Student: I have a three-helix minibinder set against a GAF domain-containing protein from Embleya hyalina. The sequences are these.
Target: ERWLAASSELTRSLLSGQPPADVLRSFTATIREMADADLVTLAVPVADSDDLVVEAASGPLADGVRGLVLSGESTLMGKVLGSGETIVSDDLSRDPGAVVAKAVGPDLGSAFLLPLGTRESIRGVLQVANRADRPQLSDAVVRMVTGFADHAALALEIAERRRDAELL
Starting design: NSSRFAAAEFFLEILLVFLEEVAEEHGLSDETYEYIEDYIDDVYDEKVGDDGVSEDEVVATLPRLYVRLWRAYN

Structure prediction before any mutation:
Amino acid sequence: ERWLAASSELTRSLLSGQPPADVLRSFTATIREMADADLVTLAVPVADSDDLVVEAASGPLADGVRGLVLSGESTLMGKVLGSGETIVSDDLSRDPGAVVAKAVGPDLGSAFLLPLGTRESIRGVLQVANRADRPQLSDAVVRMVTGFADHAALALEIAERRRDAELL
Amino acid sequence: NSSRFAAAEFFLEILLVFLEEVAEEHGLSDETYEYIEDYIDDVYDEKVGDDGVSEDEVVATLPRLYVRLWRAYN
Repeated sequence: ERWLAASSELTRSLLSGQPPADVLRSFTATIREMADADLVTLAVPVADSDDLVVEAASGPLADGVRGLVLSGESTLMGKVLGSGETIVSDDLSRDPGAVVAKAVGPDLGSAFLLPLGTRESIRGVLQVANRADRPQLSDAVVRMVTGFADHAALALEIAERRRDAELL
Repeated sequence: NSSRFAAAEFFLEILLVFLEEVAEEHGLSDETYEYIEDYIDDVYDEKVGDDGVSEDEVVATLPRLYVRLWRAYN
């Protein structure tokens, strides 16, 4: 009942190419709480480009990374966008493609990066990271956050399909 | 206005998508599915208001329900 009416704003945002800033902020903050992580970033593909831009981030280090442009060719985010596969890192400080980690300094360690969307239509790339002095992100956390992101991507797809059906 | 509840609506959709997946994979009866769905809807209705404070409470609550459901079935 309310869900049909409630989904119209999300559908409208998707057709304009981007959810509202408050939705993206809440989404990254939710993932940060689920993972008990220090930094969550969401990067979105740039139109007509292999690059991404960080559209949302949550955590004490988030202000330093919002708006950062990430190369599709040389960054970990770009590798996830191109492959559609999750990357797990024990220590971001050792990976030359960890541009977000370099932007916030040498303090990041355990992380994982995952696609938001389907293999045919990746809508963004999420990075979940801890500072180097924090525990490794567990396999269970990776699985739970991956499930949440997959269900989020499906929720967006269903909302878009409902919008299309209503236009008939 | 409709934008004020966009995050809460998004998390509600995420949780309901997951509930449908659980129902299919674990063979939940229609009665059990409707009970859980009604509980989620009641949480959403209880927390929704005109001043924005209720959205913050829903945004805090719905992801925790997702985590509980996830742990129950994974």
How does the design sit?

Tutor: Mostly on its first helix, which lies against helices of the target. Binder Phe10 reaches a greasy patch of target Leu10, Val23, Phe27, Ala152 and Leu156, and Phe11 sits beside it on Ser26, Phe27, Thr30 and Phe148. Leu12 and Leu16 cover target Trp3, while Glu13 forms a salt bridge with Arg162. Helix 2 touches target Arg2 and Trp3 through Glu37, Asp41 and Asp45. Helix 3 adds Pro63, Arg64, Tyr66, Val67 and Trp70, with Tyr66 hydrogen-bonding to His151 and to the backbone of Gly147 and Phe148. Every structure here, and every gain, loss or null result, is a computed estimate, not a measurement.

Student: The first step is Phe11Val + Leu16Arg + Trp70Met. Phe11 has the contacts you listed, Leu16 covers target Trp3, and Trp70 packs against Arg143 and Met144. How does the trio fare?

Tutor: It is predicted to be strongly deleterious, so the template stays as it was. The model finds no dependable placement for this variant, so its new contacts can't be read. Two large aromatic side chains shrink and a charge replaces a greasy leucine, which plausibly weakens the packing, but the three effects can't be separated.

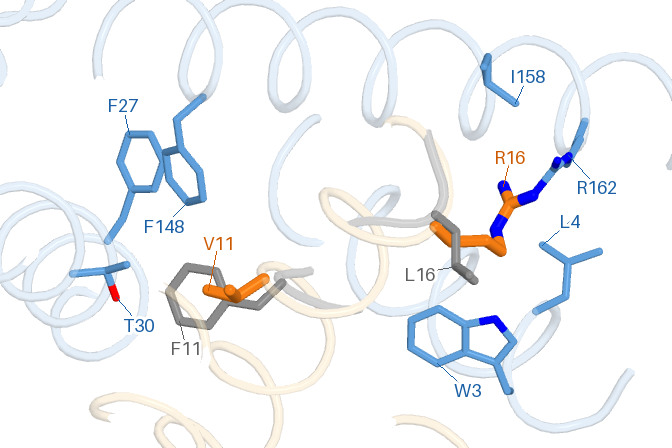
Phe11Val and Leu16Arg in close-up, with the old side chains gray, the new ones orange, and target residues including Trp3, Phe27, Thr30 and Phe148 blue. Throughout, dashed lines are the polar contacts of just the one model drawn; the text follows the consensus of the predictions, so the two can differ.

Student: Next is Phe11Met + Phe18Ser + Trp70Gln. Phe18 rests on target His151, and the other two positions are the ones we just discussed. What happens?

Tutor: This variant ranks far lower than the template, which is kept. Again the predicted placement is too uncertain to give contacts. Serine and glutamine are polar where aromatic rings were packed, a likely handicap, though no single replacement can be blamed.

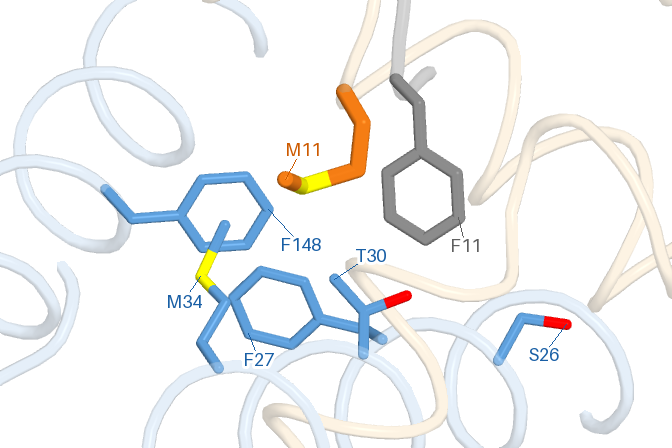
Phe11Met, with the variant laid onto the earlier design's pose, near target Ser26, Phe27, Thr30, Met34 and Phe148.

Student: Now a single replacement, Leu12Gln. The leucine packs on target Trp3. Does glutamine serve there?

Tutor: No, it is a much poorer predicted binder, and the template is unchanged. No reliable pose emerges, so what Gln12 touches is unknown. Since nothing else changes, the loss belongs to this position: a polar amide is probably a poor substitute for a greasy side chain against tryptophan.

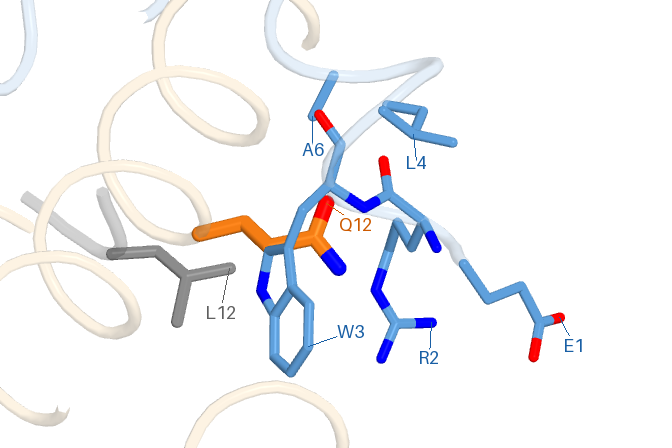
Leu12Gln, with the variant laid onto the earlier design's pose, near target Arg2, Trp3 and Ala6.

Student: What about Ser3Lys + Phe10Gln + Glu13Ser? Ser3 only grazes target Glu9, Phe10 fills the greasy patch, and Glu13 holds the salt bridge to Arg162.

Tutor: The set is predicted to impair binding severely, and the template stands. Gln10 keeps only a faint touch on target Val23, Ser13 merely brushes Ala155, and Lys3 comes near Asp22 without a firm contact. Glu37 also loses Trp3. Losing both a greasy anchor and a charge pair probably hurts, but their shares are unknown.

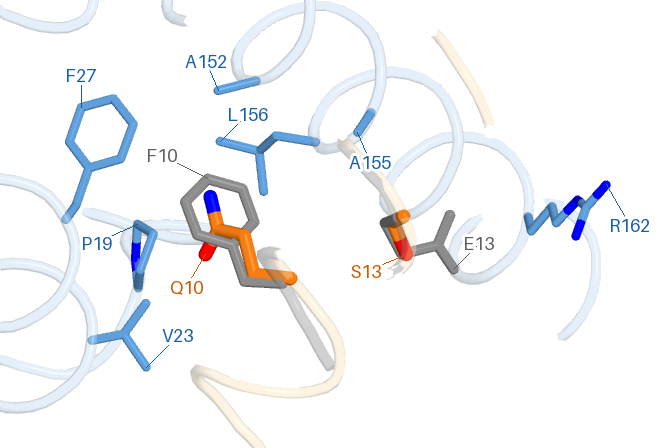
Phe10Gln and Glu13Ser near target Val23, Phe27, Ala152, Leu156 and Arg162.

Student: Then Phe10Tyr + Phe11Tyr + Asp41Glu, which keeps both rings and the acid. The two phenylalanines pack as before, and Asp41 lies against target Trp3.

Tutor: Even so, the step is predicted to be highly damaging, and it is not carried forward. The whole pose shifts. Tyr10 is left with slight touches on target Ser7 and Leu156, while Tyr11 and Glu41 have no lasting contact with the target. The added hydroxyls may sit badly in greasy surroundings, though the longer acid changes at the same time.

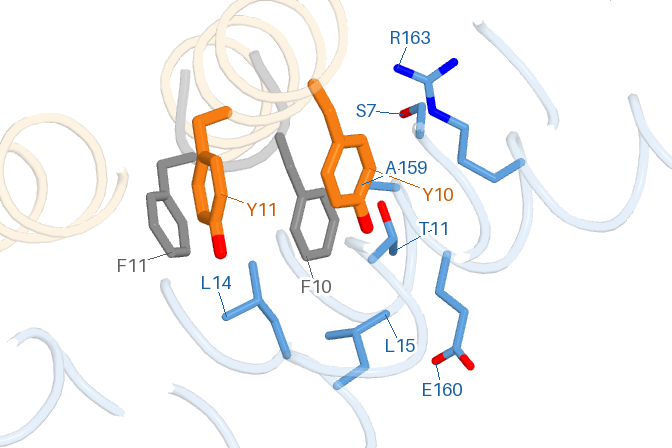
Phe10Tyr and Phe11Tyr, with the old binder laid onto the new pose, near target Ser7, Leu14, Leu15 and Arg163.

Student: On helix 3, consider Pro63Asp alone. The proline packs on target Thr30.

Tutor: It ranks far below the template, which remains in place. The variant has no trustworthy pose, so its contacts stay unknown. One likely problem is a new negative charge close to target Glu33, also negative.

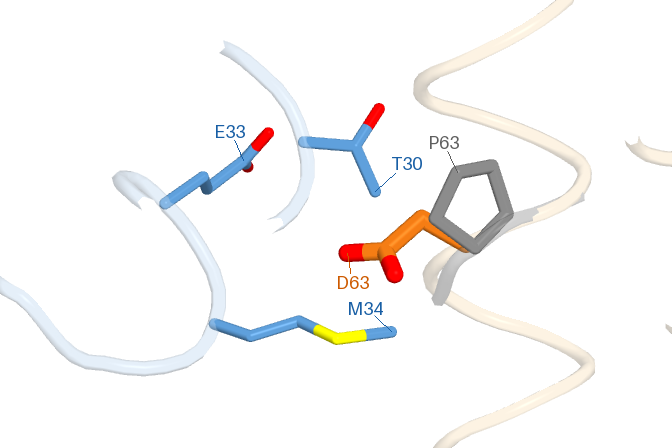
Pro63Asp, with the variant laid onto the earlier design's pose, near target Thr30, Glu33 and Met34.

Student: The next step is Ala7Ile + Glu9Phe + Ile14Met. Ala7 touches target Val23, Glu9 touches Ala6, and Ile14 packs on Phe148, His151 and Ala152.

Tutor: The combination is a far poorer predicted binder, so the template is retained. Ile7 actually gains, reaching target Asp22, Val23 and Ser26, and Met14 keeps all three of its contacts. Phe9, however, finds no stable partner, and binder Phe10, Phe11 and Glu37 lose target Leu10, Phe27 and Trp3 respectively. The bulkier side chains may disturb the fit of their neighbors, but the step doesn't show which one matters.

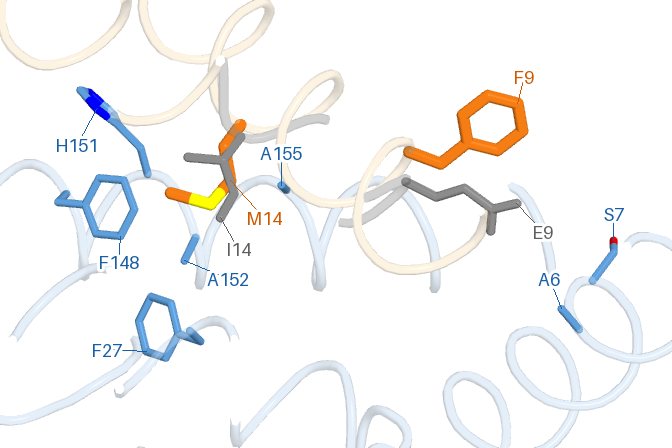
Glu9Phe and Ile14Met near target Ala6, Ser7, Phe148, His151 and Ala152.

Student: Asp41Tyr comes alone. The aspartate lies against target Trp3, and tyrosine would bring a ring there.

Tutor: The ring doesn't help: the replacement is predicted to be severely deleterious, and the template keeps Asp41. The model can't place this variant with confidence. With no contacts to read, the reason stays open, although a bulky ring in place of a small acid may simply fit poorly.

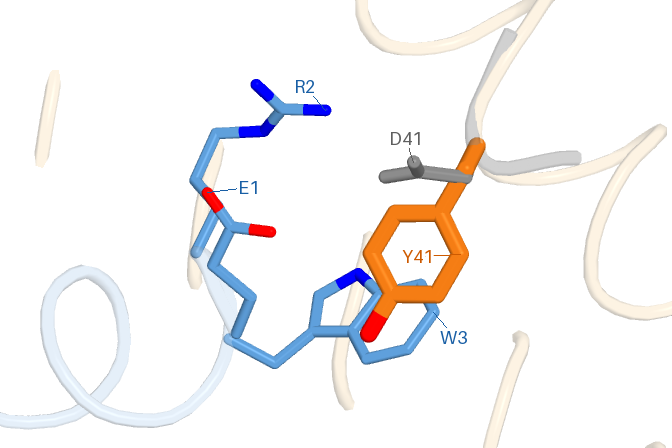
Asp41Tyr, with the variant laid onto the earlier design's pose, near target Glu1, Arg2 and Trp3.

Student: How about Phe11Tyr + Asp45Asn + Tyr66Asp? Phe11 packs as before, Asp45 has a salt bridge with target Arg2, and Tyr66 combines hydrogen bonds with packing on Met34, Phe148 and His151.

Tutor: It is predicted to impair binding by a wide margin, leaving the template untouched. The pose is again unreliable. Asn45 gives up the charge that pairs with Arg2, and Asp66 gives up an aromatic ring, so both are plausible contributors, yet neither is isolated here.

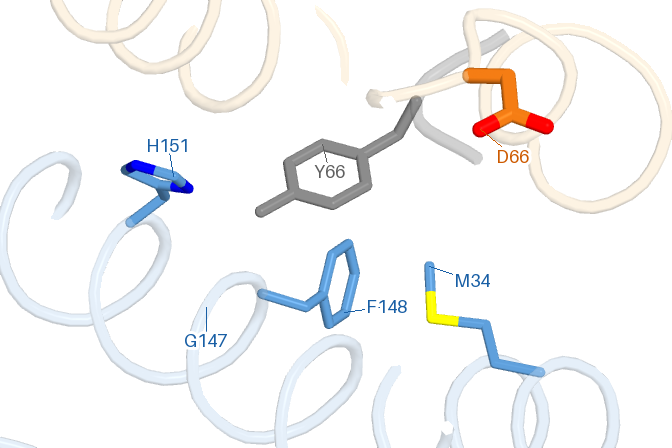
Tyr66Asp, with the variant laid onto the earlier design's pose, near target Met34, Gly147, Phe148 and His151.

Student: Glu37Arg is next, on its own. The glutamate packs on target Trp3, and the replacement reverses its charge.

Tutor: This one is predicted to be beneficial, and Arg37 joins the template. Its side chain now packs on target Arg2 instead of Trp3. Nearby, binder Phe10 gains Ala155 while Val17 loses it. Placing arginine beside arginine doesn't obviously explain a gain, so the cause remains uncertain.

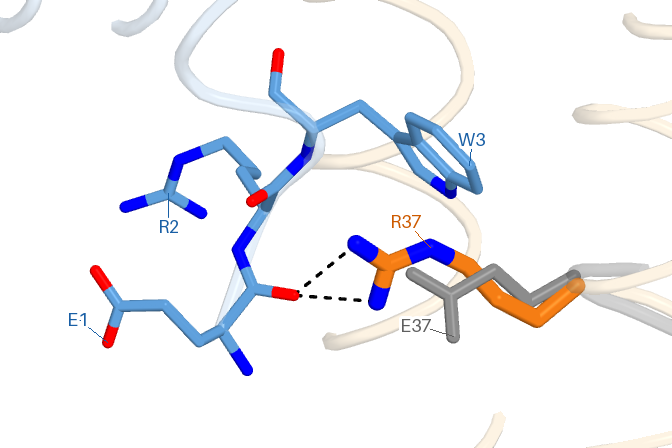
Glu37Arg near target Glu1, Arg2 and Trp3.

Student: With Arg37 in place, take Pro63Leu. Pro63 still packs on target Thr30.

Tutor: The replacement is predicted to be neutral, so the template keeps its proline. Leu63 spreads over target Phe27, Thr30 and Phe148, but the pose shifts. Binder Phe10 gains Leu14, Val17 gains Ala155 and Asp45 bonds with Arg2, while binder Phe5 and Glu9 lose contacts with target Glu9. Gains and losses may roughly cancel; a greasy side chain, at least, seems acceptable here.

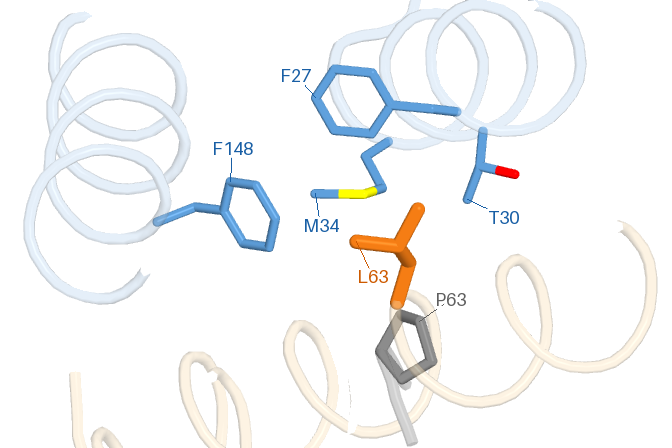
Pro63Leu near target Phe27, Thr30, Met34 and Phe148.

Student: Now Asn1Ser + Phe11Met + Tyr39Asp. Phe11 packs on target Ser26, Phe27, Thr30 and Phe148, whereas Asn1 and Tyr39 have no steady target contact.

Tutor: The trio ranks higher than the template and becomes the new one. Met11 keeps only Phe148, and Ser1 and Asp39 still have no steady contact. Elsewhere, Glu55 forms a salt bridge with target Arg25, Val59 packs on Ser26 and Val17 on Ala155, though Phe10 loses Val23. The new contacts may outweigh the narrower one at position 11, but credit can't be assigned to any single replacement.

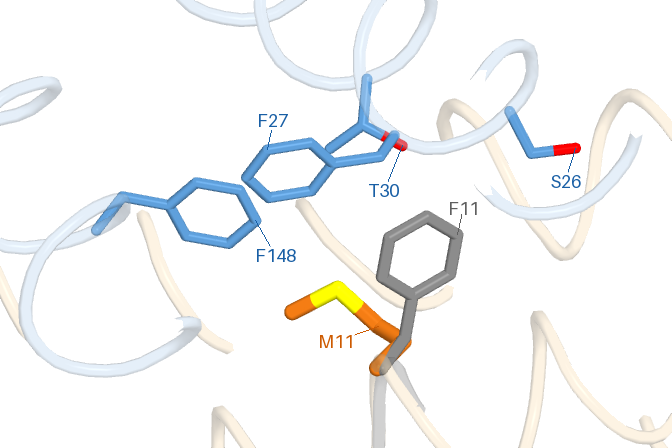
Phe11Met near target Ser26, Phe27, Thr30 and Phe148.

Student: Back to position 37, with Arg37Trp. In this template the arginine side chain hydrogen-bonds to the backbone of target Arg2.

Tutor: Tryptophan is predicted to be disadvantageous, and the template keeps arginine. Trp37 packs on target Trp3, but the hydrogen bond is gone. Val59 also loses Ser26, and Ala60 loses Glu33. Probably the ring contact doesn't make up for the lost polar one.

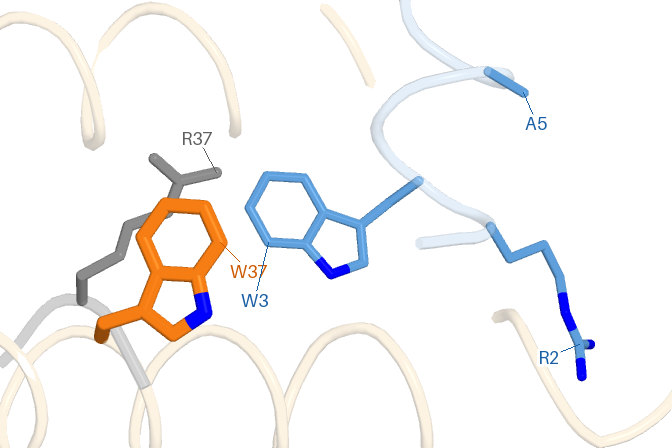
Arg37Trp near target Arg2, Trp3 and Ala5.

Student: Phe18Leu is a milder swap, greasy for greasy. Phe18 packs on target His151.

Tutor: Milder, but still a poorer predicted binder, so Phe18 stays in the template. Leu18 does keep touching His151. Binder Phe10 regains Val23, while Val59 loses Ser26, Ala60 loses Glu33 and Tyr66 loses its packing on His151. The likely reason is that leucine lacks the flat aromatic face that phenylalanine offers to histidine.

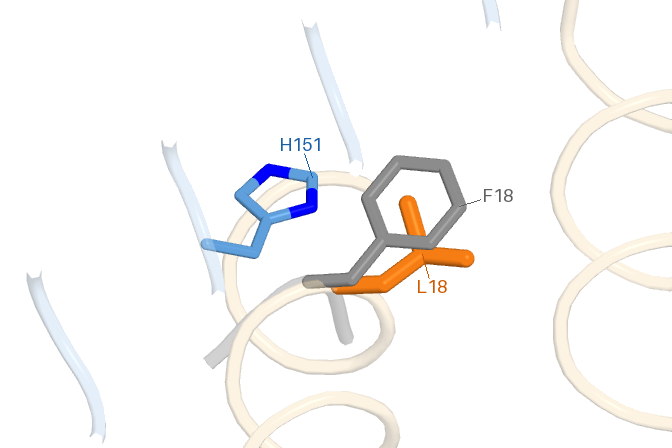
Phe18Leu near target His151.

Student: And Tyr66Phe? It removes just the hydroxyl from a residue that packs on target Met34, Phe148 and His151 and hydrogen-bonds to His151 and the backbone of Gly147 and Phe148.

Tutor: The change is predicted to impair binding, and the template keeps tyrosine. Phe66 still packs on Met34 and Phe148, but its hydrogen bonds and its contact with His151 disappear. Phe10 gains Val23, Met11 trades Phe148 for Thr30, and Trp70 gains Gly147. Glu55 loses Arg25 and Val59 loses Ser26. Without a hydroxyl, phenylalanine can't make those hydrogen bonds, which probably accounts for at least part of the loss.

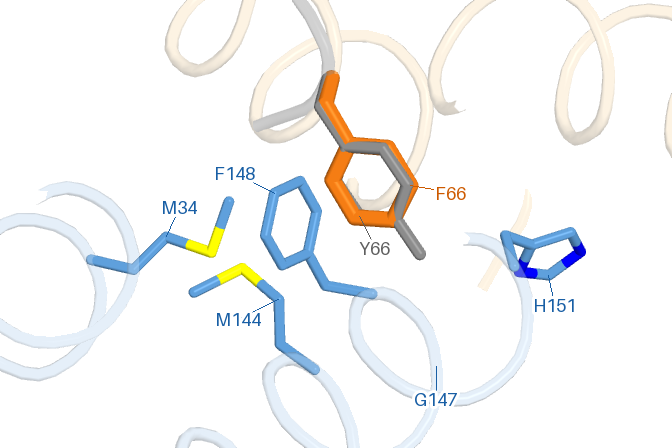
Tyr66Phe near target Met34, Met144, Gly147, Phe148 and His151.

Student: Which design stands at the end, then?

Tutor: The template with Asn1Ser, Phe11Met, Glu37Arg and Tyr39Asp. It ranks far above the starting design, and its interface is predicted with confidence.
Final design: SSSRFAAAEFMLEILLVFLEEVAEEHGLSDETYEYIRDDIDDVYDEKVGDDGVSEDEVVATLPRLYVRLWRAYN

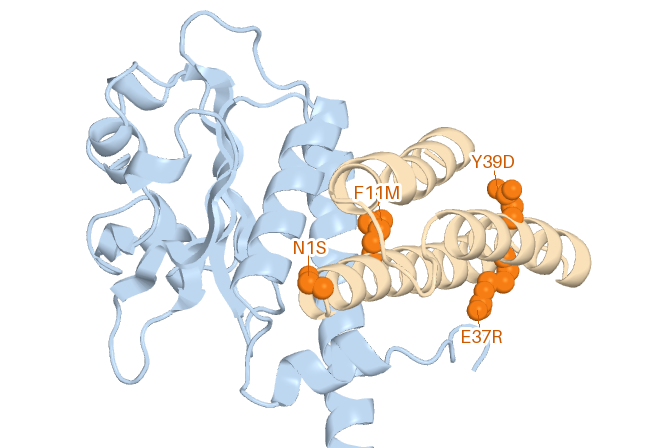
The whole final complex, with the target pale blue, the binder pale orange, and the side chains that differ from the start shown as orange spheres.

Student: What does this target want from a binder?

Tutor: The predictions favor a greasy first helix with polar contacts around it. Leu12 should stay nonpolar against target Trp3, since glutamine alone is very costly. Phe18 is favored over leucine beside His151. Phe10 looks like a greasy anchor, but glutamine and tyrosine are tried there only in company, so that lesson is less firm. Position 11 accepts methionine within one favorable set; valine and tyrosine appear only in failing sets.

Student: And the other two helices?

Tutor: Tyr66 needs both its ring and its hydroxyl: phenylalanine alone ranks lower, and aspartate appears only in a failing set. At position 37, arginine is favored over both glutamate and tryptophan, with its hydrogen bond to the backbone of Arg2 a plausible asset. Keep Asp41, because tyrosine there is strongly disfavored. Position 63 takes proline or leucine, but not aspartate near Glu33.

Student: What is still uncertain?

Tutor: The salt bridges from Glu13 to Arg162 and from Asp45 to Arg2, and the packing of Trp70, look worth keeping, but they are disrupted only alongside other replacements. The same doubt covers larger side chains at positions 7 and 9. In general, avoid putting polar groups into the greasy contacts, and don't assume that more contact at one position means a better predicted binder: Leu63 touches more than proline and gains nothing.